Researcher: The surface this nanobody covers on a bacterial endonuclease spans several strands, the start of a helix and nearby loops.

Target sequence: MWFCYIVKCSDSSYYVGITKDLESRVSEHNAGYGSAYTAARRPVRLLWYEEHETRSSATKREGQIKRWRRAQKETLIAERSHSPV

Starting nanobody: QVQLVESGGGVVQPGRSLRLSCAASGSDFRISRMGWYRQAPGKQRELVASIRSSDGKINYADSVKGRFTISRDNSKNTMYLQMNSLKPEDTAVYYCYARALVLNSEGIHVFEDYWGQGTQVTVSS

Here is the predicted structure of the unmutated complex.
Amino acid sequence: MWFCYIVKCSDSSYYVGITKDLESRVSEHNAGYGSAYTAARRPVRLLWYEEHETRSSATKREGQIKRWRRAQKETLIAERSHSPV
Amino acid sequence: QVQLVESGGGVVQPGRSLRLSCAASGSDFRISRMGWYRQAPGKQRELVASIRSSDGKINYADSVKGRFTISRDNSKNTMYLQMNSLKPEDTAVYYCYARALVLNSEGIHVFEDYWGQGTQVTVSS
Repeated sequence: MWFCYIVKCSDSSYYVGITKDLESRVSEHNAGYGSAYTAARRPVRLLWYEEHETRSSATKREGQIKRWRRAQKETLIAERSHSPV
Repeated sequence: QVQLVESGGGVVQPGRSLRLSCAASGSDFRISRMGWYRQAPGKQRELVASIRSSDGKINYADSVKGRFTISRDNSKNTMYLQMNSLKPEDTAVYYCYARALVLNSEGIHVFEDYWGQGTQVTVSS
């Protein structure tokens, strides 16, 4: 099981990523080992996630969301987290 | 939030079997780990068995290995403990445990721990 996720950084920016383990990944970000971007903008908070059966599916979704404007990301987040179809 | 409901406890003779069930229910949650803990009179609560959702890793206490089997039905958010070859030393209150990702009132997904009320298992001749 893979996840595509969105965290909100301390400067209110969004970071999009993928992982197999949401808890471990968010902890890594907040410990400063996640990425340089998030390490400089801690704490991060998990706002949205979506299940994916494969890494490839999660990666495609990640690339799609990364290209979105802020308002599009906010619309997705506002739908609340539910298991994807 | 998440509610855990155990069932299947009771009084049995040594050498017999019991099967415990724990159902998780609620809104906007995802189980990251589930397990069984037990507490005998005068003792601290101890881990019996656990399952991690991310990779399915199972851990057992040494005292139950080969006798107890933990399993999970992800489609029902239900966990089971098959307890075979029961001994008087297994007498305890058995608690369902879950760590779950939940959506809080601020719209943030957070990991929290949840406990059931417990179910009594008594192994007595």

How do they meet?

Modeller: Numbering each chain sequentially, without an antibody scheme, the binder's CDR3 lies along target R45 to Y49 and reaches L22, E23 and R80. CDR1 meets target F3, E51 and H82, and CDR2 meets target D21. All structures here are computer models, and the binding effects are predicted from them, not measured.

Researcher: What does S32A+G107R do? Binder S32 only grazes target E23, and G107 brushes target L46, L47 and R80.

Modeller: Predicted binding is about the same, so the start remains the baseline. A32 still grazes target E23, while R107 rests against target S81 and hydrogen-bonds to H82, with no evident net benefit.

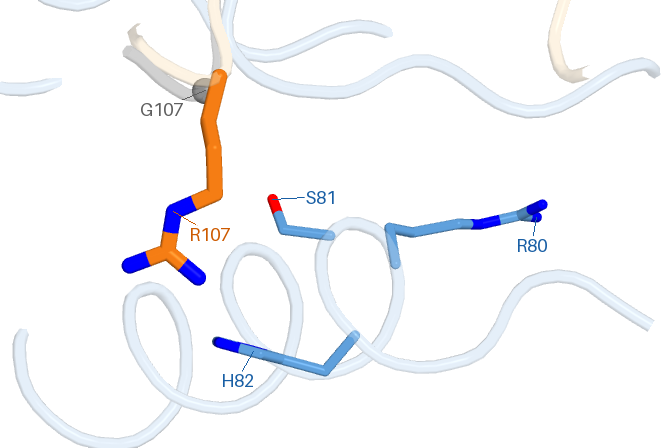
G107R near target R80, S81 and H82, with the old side chain gray, the new one orange and target residues blue. Here and below, any dashes link polar atoms that lie close in one sampled model; the discussion ignores those that don't recur across predictions.

Researcher: And R99Y+H109I+F111N? R99 salt-bridges target E23. H109 pairs backbones with target L46 and touches L47 and Y49, while F111 covers target L22 and E23.

Modeller: The design is a far poorer predicted binder, with no reliable placement. Losing the rings at 109 and 111 may remove important packing, but no mutation is isolated.

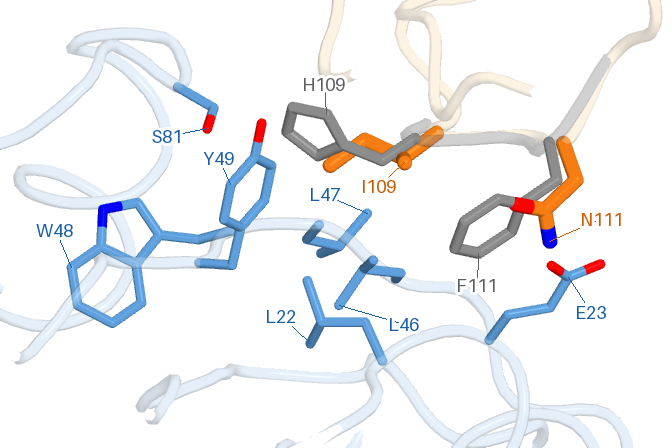
H109I+F111N laid onto the earlier pose, with target L22, E23, L46 to Y49 and S81.

Researcher: What about S54K+L101F+G107Y? S54 hydrogen-bonds to target D21, L101 lies against target L46 and Y49, and G107 makes only glancing contact.

Modeller: It underperforms badly in silico. Its pose is uncertain, so crowding by the larger side chains is only a guess.

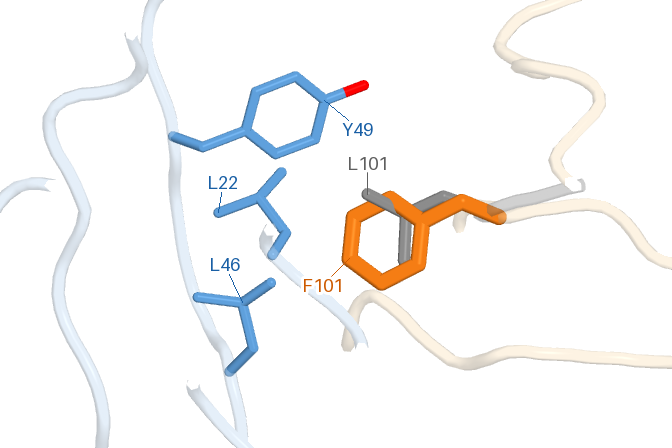
L101F beside target L22, L46 and Y49.

Researcher: I108Y+H109F changes the residue against target R45 and the one paired with target L46. How does it fare?

Modeller: The modelled interface improves, and this becomes the baseline. Y108 contacts target K8, R45 and L47, hydrogen-bonding to R45. F109 keeps the backbone pairing and extends its packing to target W48 and R80, and binder G107 gains a backbone hydrogen bond to R80. Together the rings probably cover the strand more fully.

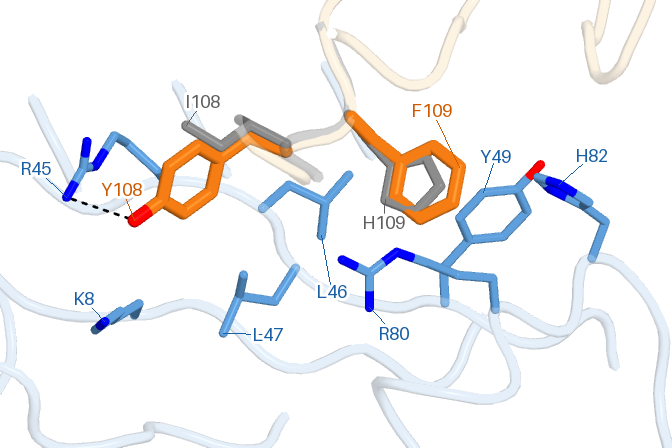
I108Y+H109F with target K8, R45, L46, L47, Y49, R80 and H82.

Researcher: And R99S+E106D? R99 has its salt bridge to target E23, and E106 skims target R45.

Modeller: This is a poorer predicted binder. S99 and binder S32 hydrogen-bond to target E23, while D106 has no lasting contact. Serine may be too small at 99, though the shorter acid could contribute.

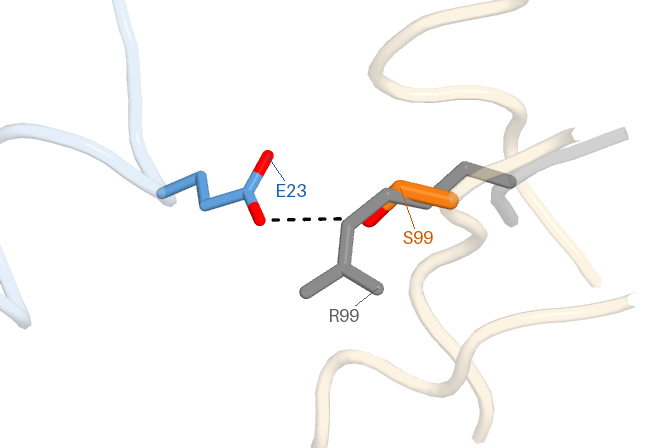
R99S beside target E23.

Researcher: What of G107A+Y108S, where G107 bonds to target R80 and Y108 spans target K8, R45 and L47?

Modeller: The modelled interface deteriorates. Hydrogen bonds to target R80 and R45 persist, but the ring's packing disappears, suggesting that hydrogen bonding alone is insufficient at 108.

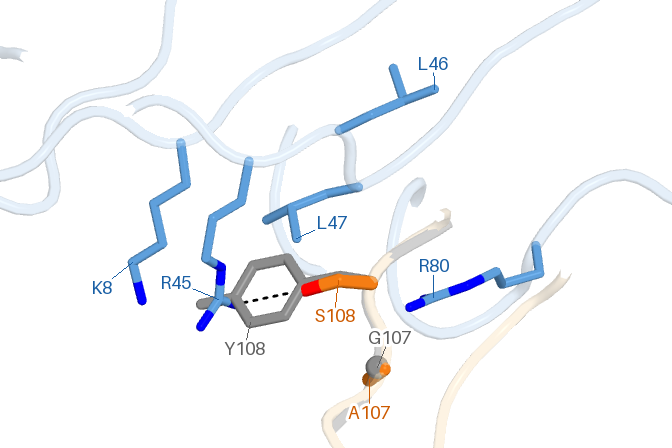
G107A+Y108S with target K8, R45, L46, L47 and R80.

Researcher: How about R30Y+V102K? R30 touches target F3 and Y49 and salt-bridges E51, while V102 has no stable contact.

Modeller: It outperforms the baseline in silico and replaces it. Y30 gives up the salt bridge, stays against target F3 and Y49, and makes a backbone hydrogen bond to Y49. A ring plausibly suits this aromatic patch, although K102, still without a steady partner, could matter indirectly.

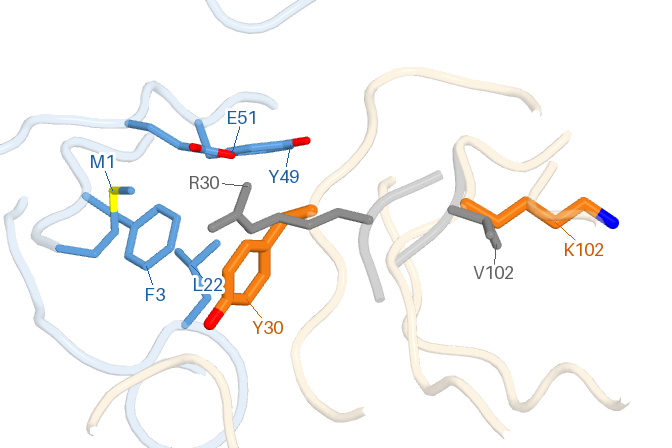
R30Y+V102K with target M1, F3, L22, Y49 and E51.

Researcher: And S32R+L101K? S32 is at the fringe of target E23, and L101 sits on target L46 and Y49.

Modeller: That gives a much poorer predicted binder, with no dependable pose. Burying lysine's charge against hydrophobic residues is a likely cost, and arginine may not fit at 32.

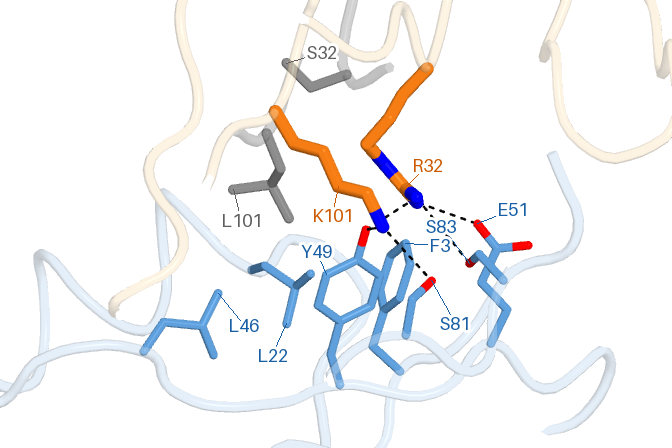
S32R+L101K with target F3, L22, L46, Y49 and E51.

Researcher: R99Y+Y108E replaces the arginine paired with target E23 and the ring over target K8, R45 and L47. What happens?

Modeller: It holds roughly level in silico, and the baseline stays. Y99 packs against target E23, binder S32 hydrogen-bonds to E23, and Y30 reaches target L22. E108 salt-bridges target R45, but binder E106 loses its own bridge there, and the K8 contact goes. Gains and losses may cancel.

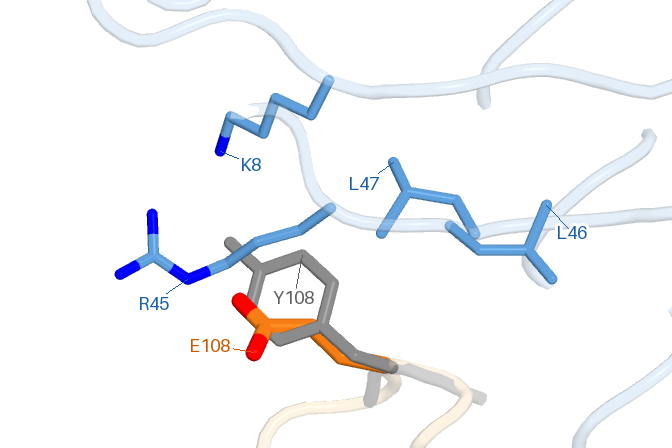
Y108E with target K8, R45, L46 and L47.

Researcher: What about L103H+F109Y? Both old residues touch target R80, and F109 also covers target L46 to Y49.

Modeller: The design underperforms in silico. H103 still meets target R80, but Y109 trades that contact for a hydrogen bond to target H82. Binder Y30 and G107 lose their backbone hydrogen bonds, which suggests a shifted fit.

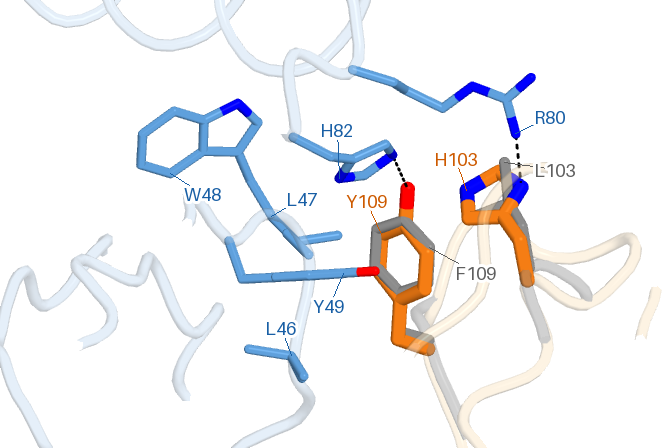
L103H+F109Y with target L46 to Y49, R80 and H82.

Researcher: And Y108E+F109Y, changing both rings along the target strand from R45 to Y49?

Modeller: The result is a poorer predicted binder. E108 again takes over the bridge to target R45 from binder E106, and Y109 keeps phenylalanine's contacts. Both designs with Y109 lose the bond from Y30 to target Y49, so the added hydroxyl may disturb the seating.

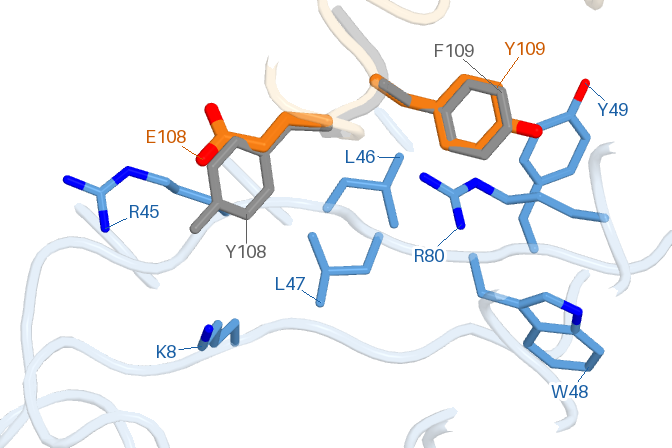
Y108E+F109Y with target K8, R45 to Y49 and R80.

Researcher: How does Y30F+R99K+Y108L do? Y30 meets target F3 and Y49, R99 target E23, and Y108 target K8, R45 and L47.

Modeller: It underperforms severely in silico. No trustworthy pose emerges, so contacts cannot explain the loss.

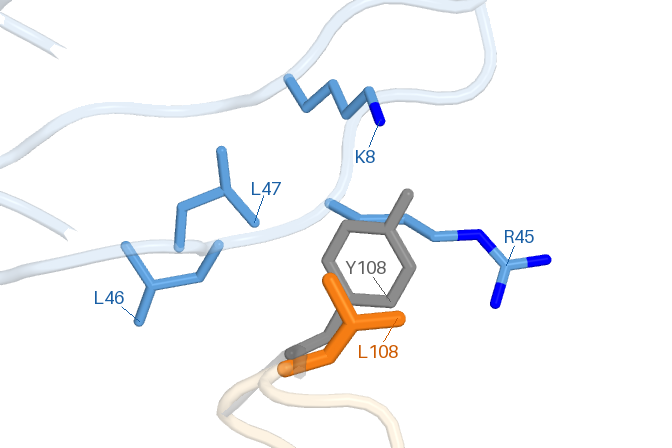
Y108L with target K8, R45, L46 and L47.

Researcher: And D28N+D55N+R99Y? D28 now only brushes target Y49 and H82, D55 has no steady partner, and R99 bridges to target E23.

Modeller: This is a better predicted binder and the new baseline. Y99 lies against target E23, S32 again bonds to that glutamate, and Y30 reaches target L22. N28 grazes target Y49, and N55 remains free. The added packing may help, as may removing negative charge from a binder facing acidic residues.

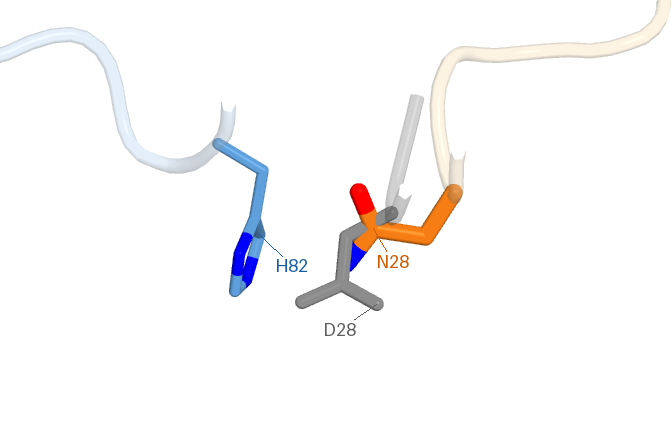
D28N beside target H82.

Researcher: What of N28D+F111K? N28 skims target Y49, and F111 covers target L22 and E23.

Modeller: The modelled interface deteriorates sharply. D28 makes only faint contacts. K111 salt-bridges target E23 and hydrogen-bonds to S27, but leaves L22. Binder R33 loses its bridge to target E23, L101 leaves target L46, and Y30 loses its backbone bond. The new charge pair seems a poor substitute for hydrophobic cover.

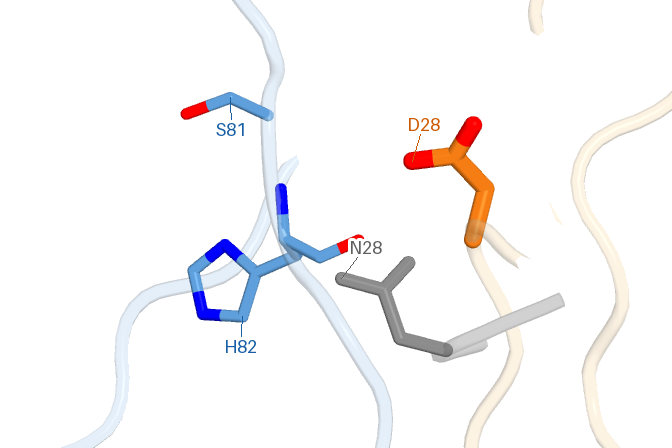
N28D near target S81 and H82, with the old binder laid onto the new pose.

Researcher: And Y30W+R33N+S54H? Y30 contacts target F3, L22 and Y49, R33 pairs with target E23, and S54 bonds to target D21.

Modeller: It is a far poorer predicted binder. W30 loses target L22 and the backbone bond, N33 loses the salt bridge, and H54 touches target D21 without hydrogen-bonding. Binder F111 also leaves target L22. The grip around the helix probably suffers from several losses at once.

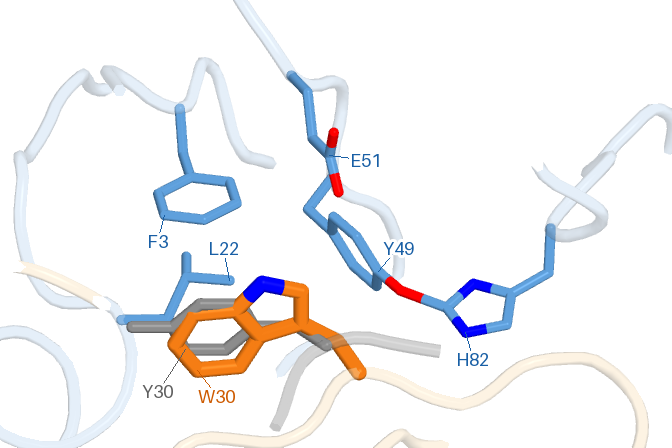
Y30W with target F3, L22, Y49, E51 and H82.

Researcher: What about N55D+Y99R+Y108E? N55 has no stable contact, Y99 rests on target E23, and Y108 spans target K8, R45 and L47.

Modeller: In silico, it underperforms. D55 stays free, while R99 and E108 salt-bridge target E23 and R45 respectively. Binder R33 loses its bridge, however, and packing thins at binder 30, 32 and 108, which apparently outweighs the new pairs.

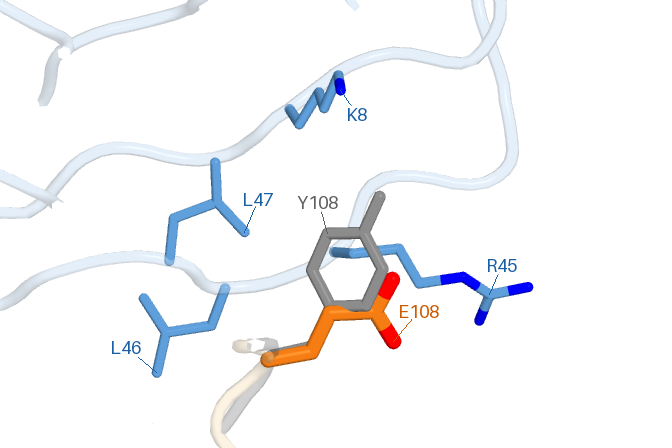
Y108E beside target K8, R45, L46 and L47.

Researcher: And N28Y+L101F+F111W? N28 grazes target Y49, L101 sits on target L46 and Y49, and F111 on target L22 and E23.

Modeller: The modelled interface deteriorates greatly. Y28 packs against target Y49 and R80, F101 swaps target Y49 for L22, W111 loses target L22, and F109 loses target W48. The bulkier rings may displace their neighbours.

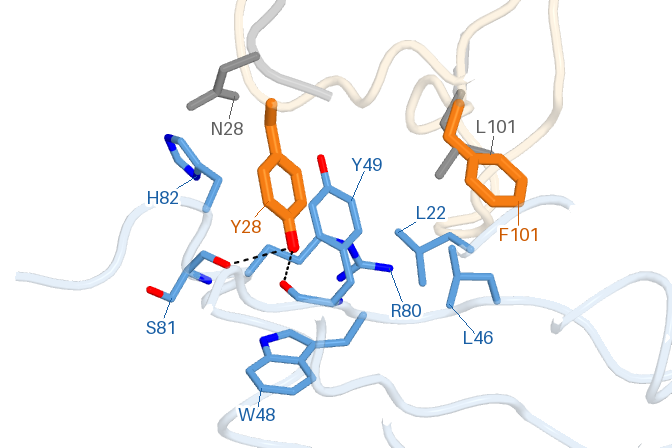
N28Y+L101F near target L22, L46, W48, Y49 and R80, with the old binder laid onto the new pose.

Researcher: Which design is best overall?

Modeller: The one carrying D28N+R30Y+D55N+R99Y+V102K+I108Y+H109F. It is a far better predicted binder than the start, with a confidently modelled interface.

Its sequence: QVQLVESGGGVVQPGRSLRLSCAASGSNFYISRMGWYRQAPGKQRELVASIRSSNGKINYADSVKGRFTISRDNSKNTMYLQMNSLKPEDTAVYYCYAYALKLNSEGYFVFEDYWGQGTQVTVSS

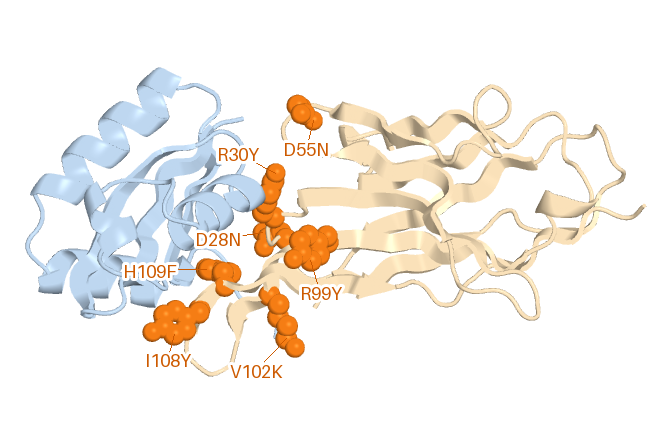
The final complex, with the target pale blue, the binder pale orange and side chains that differ from the start as orange spheres.

Researcher: What does this target want from a binder?

Modeller: The predictions favor well-fitted aromatic and hydrophobic packing: Y108 over target K8, R45 and L47, F109 along the strand with its backbone paired to target L46, and Y30 on target F3, L22 and Y49. They also favor keeping L101 against target L46 and Y49, and F111 against target L22. Around the target's acidic D21 and E23, the preferred design has R33 and R52 for salt bridges, S32 and S54 for hydrogen bonds, and Y99 for packing.

Because mutations come in groups, blame is tentative. Still, the predictions disfavor lysine or bigger side chains at binder 101 and 111, serine at 99 or 108, tyrosine at 109, and new salt bridges bought at the cost of packing.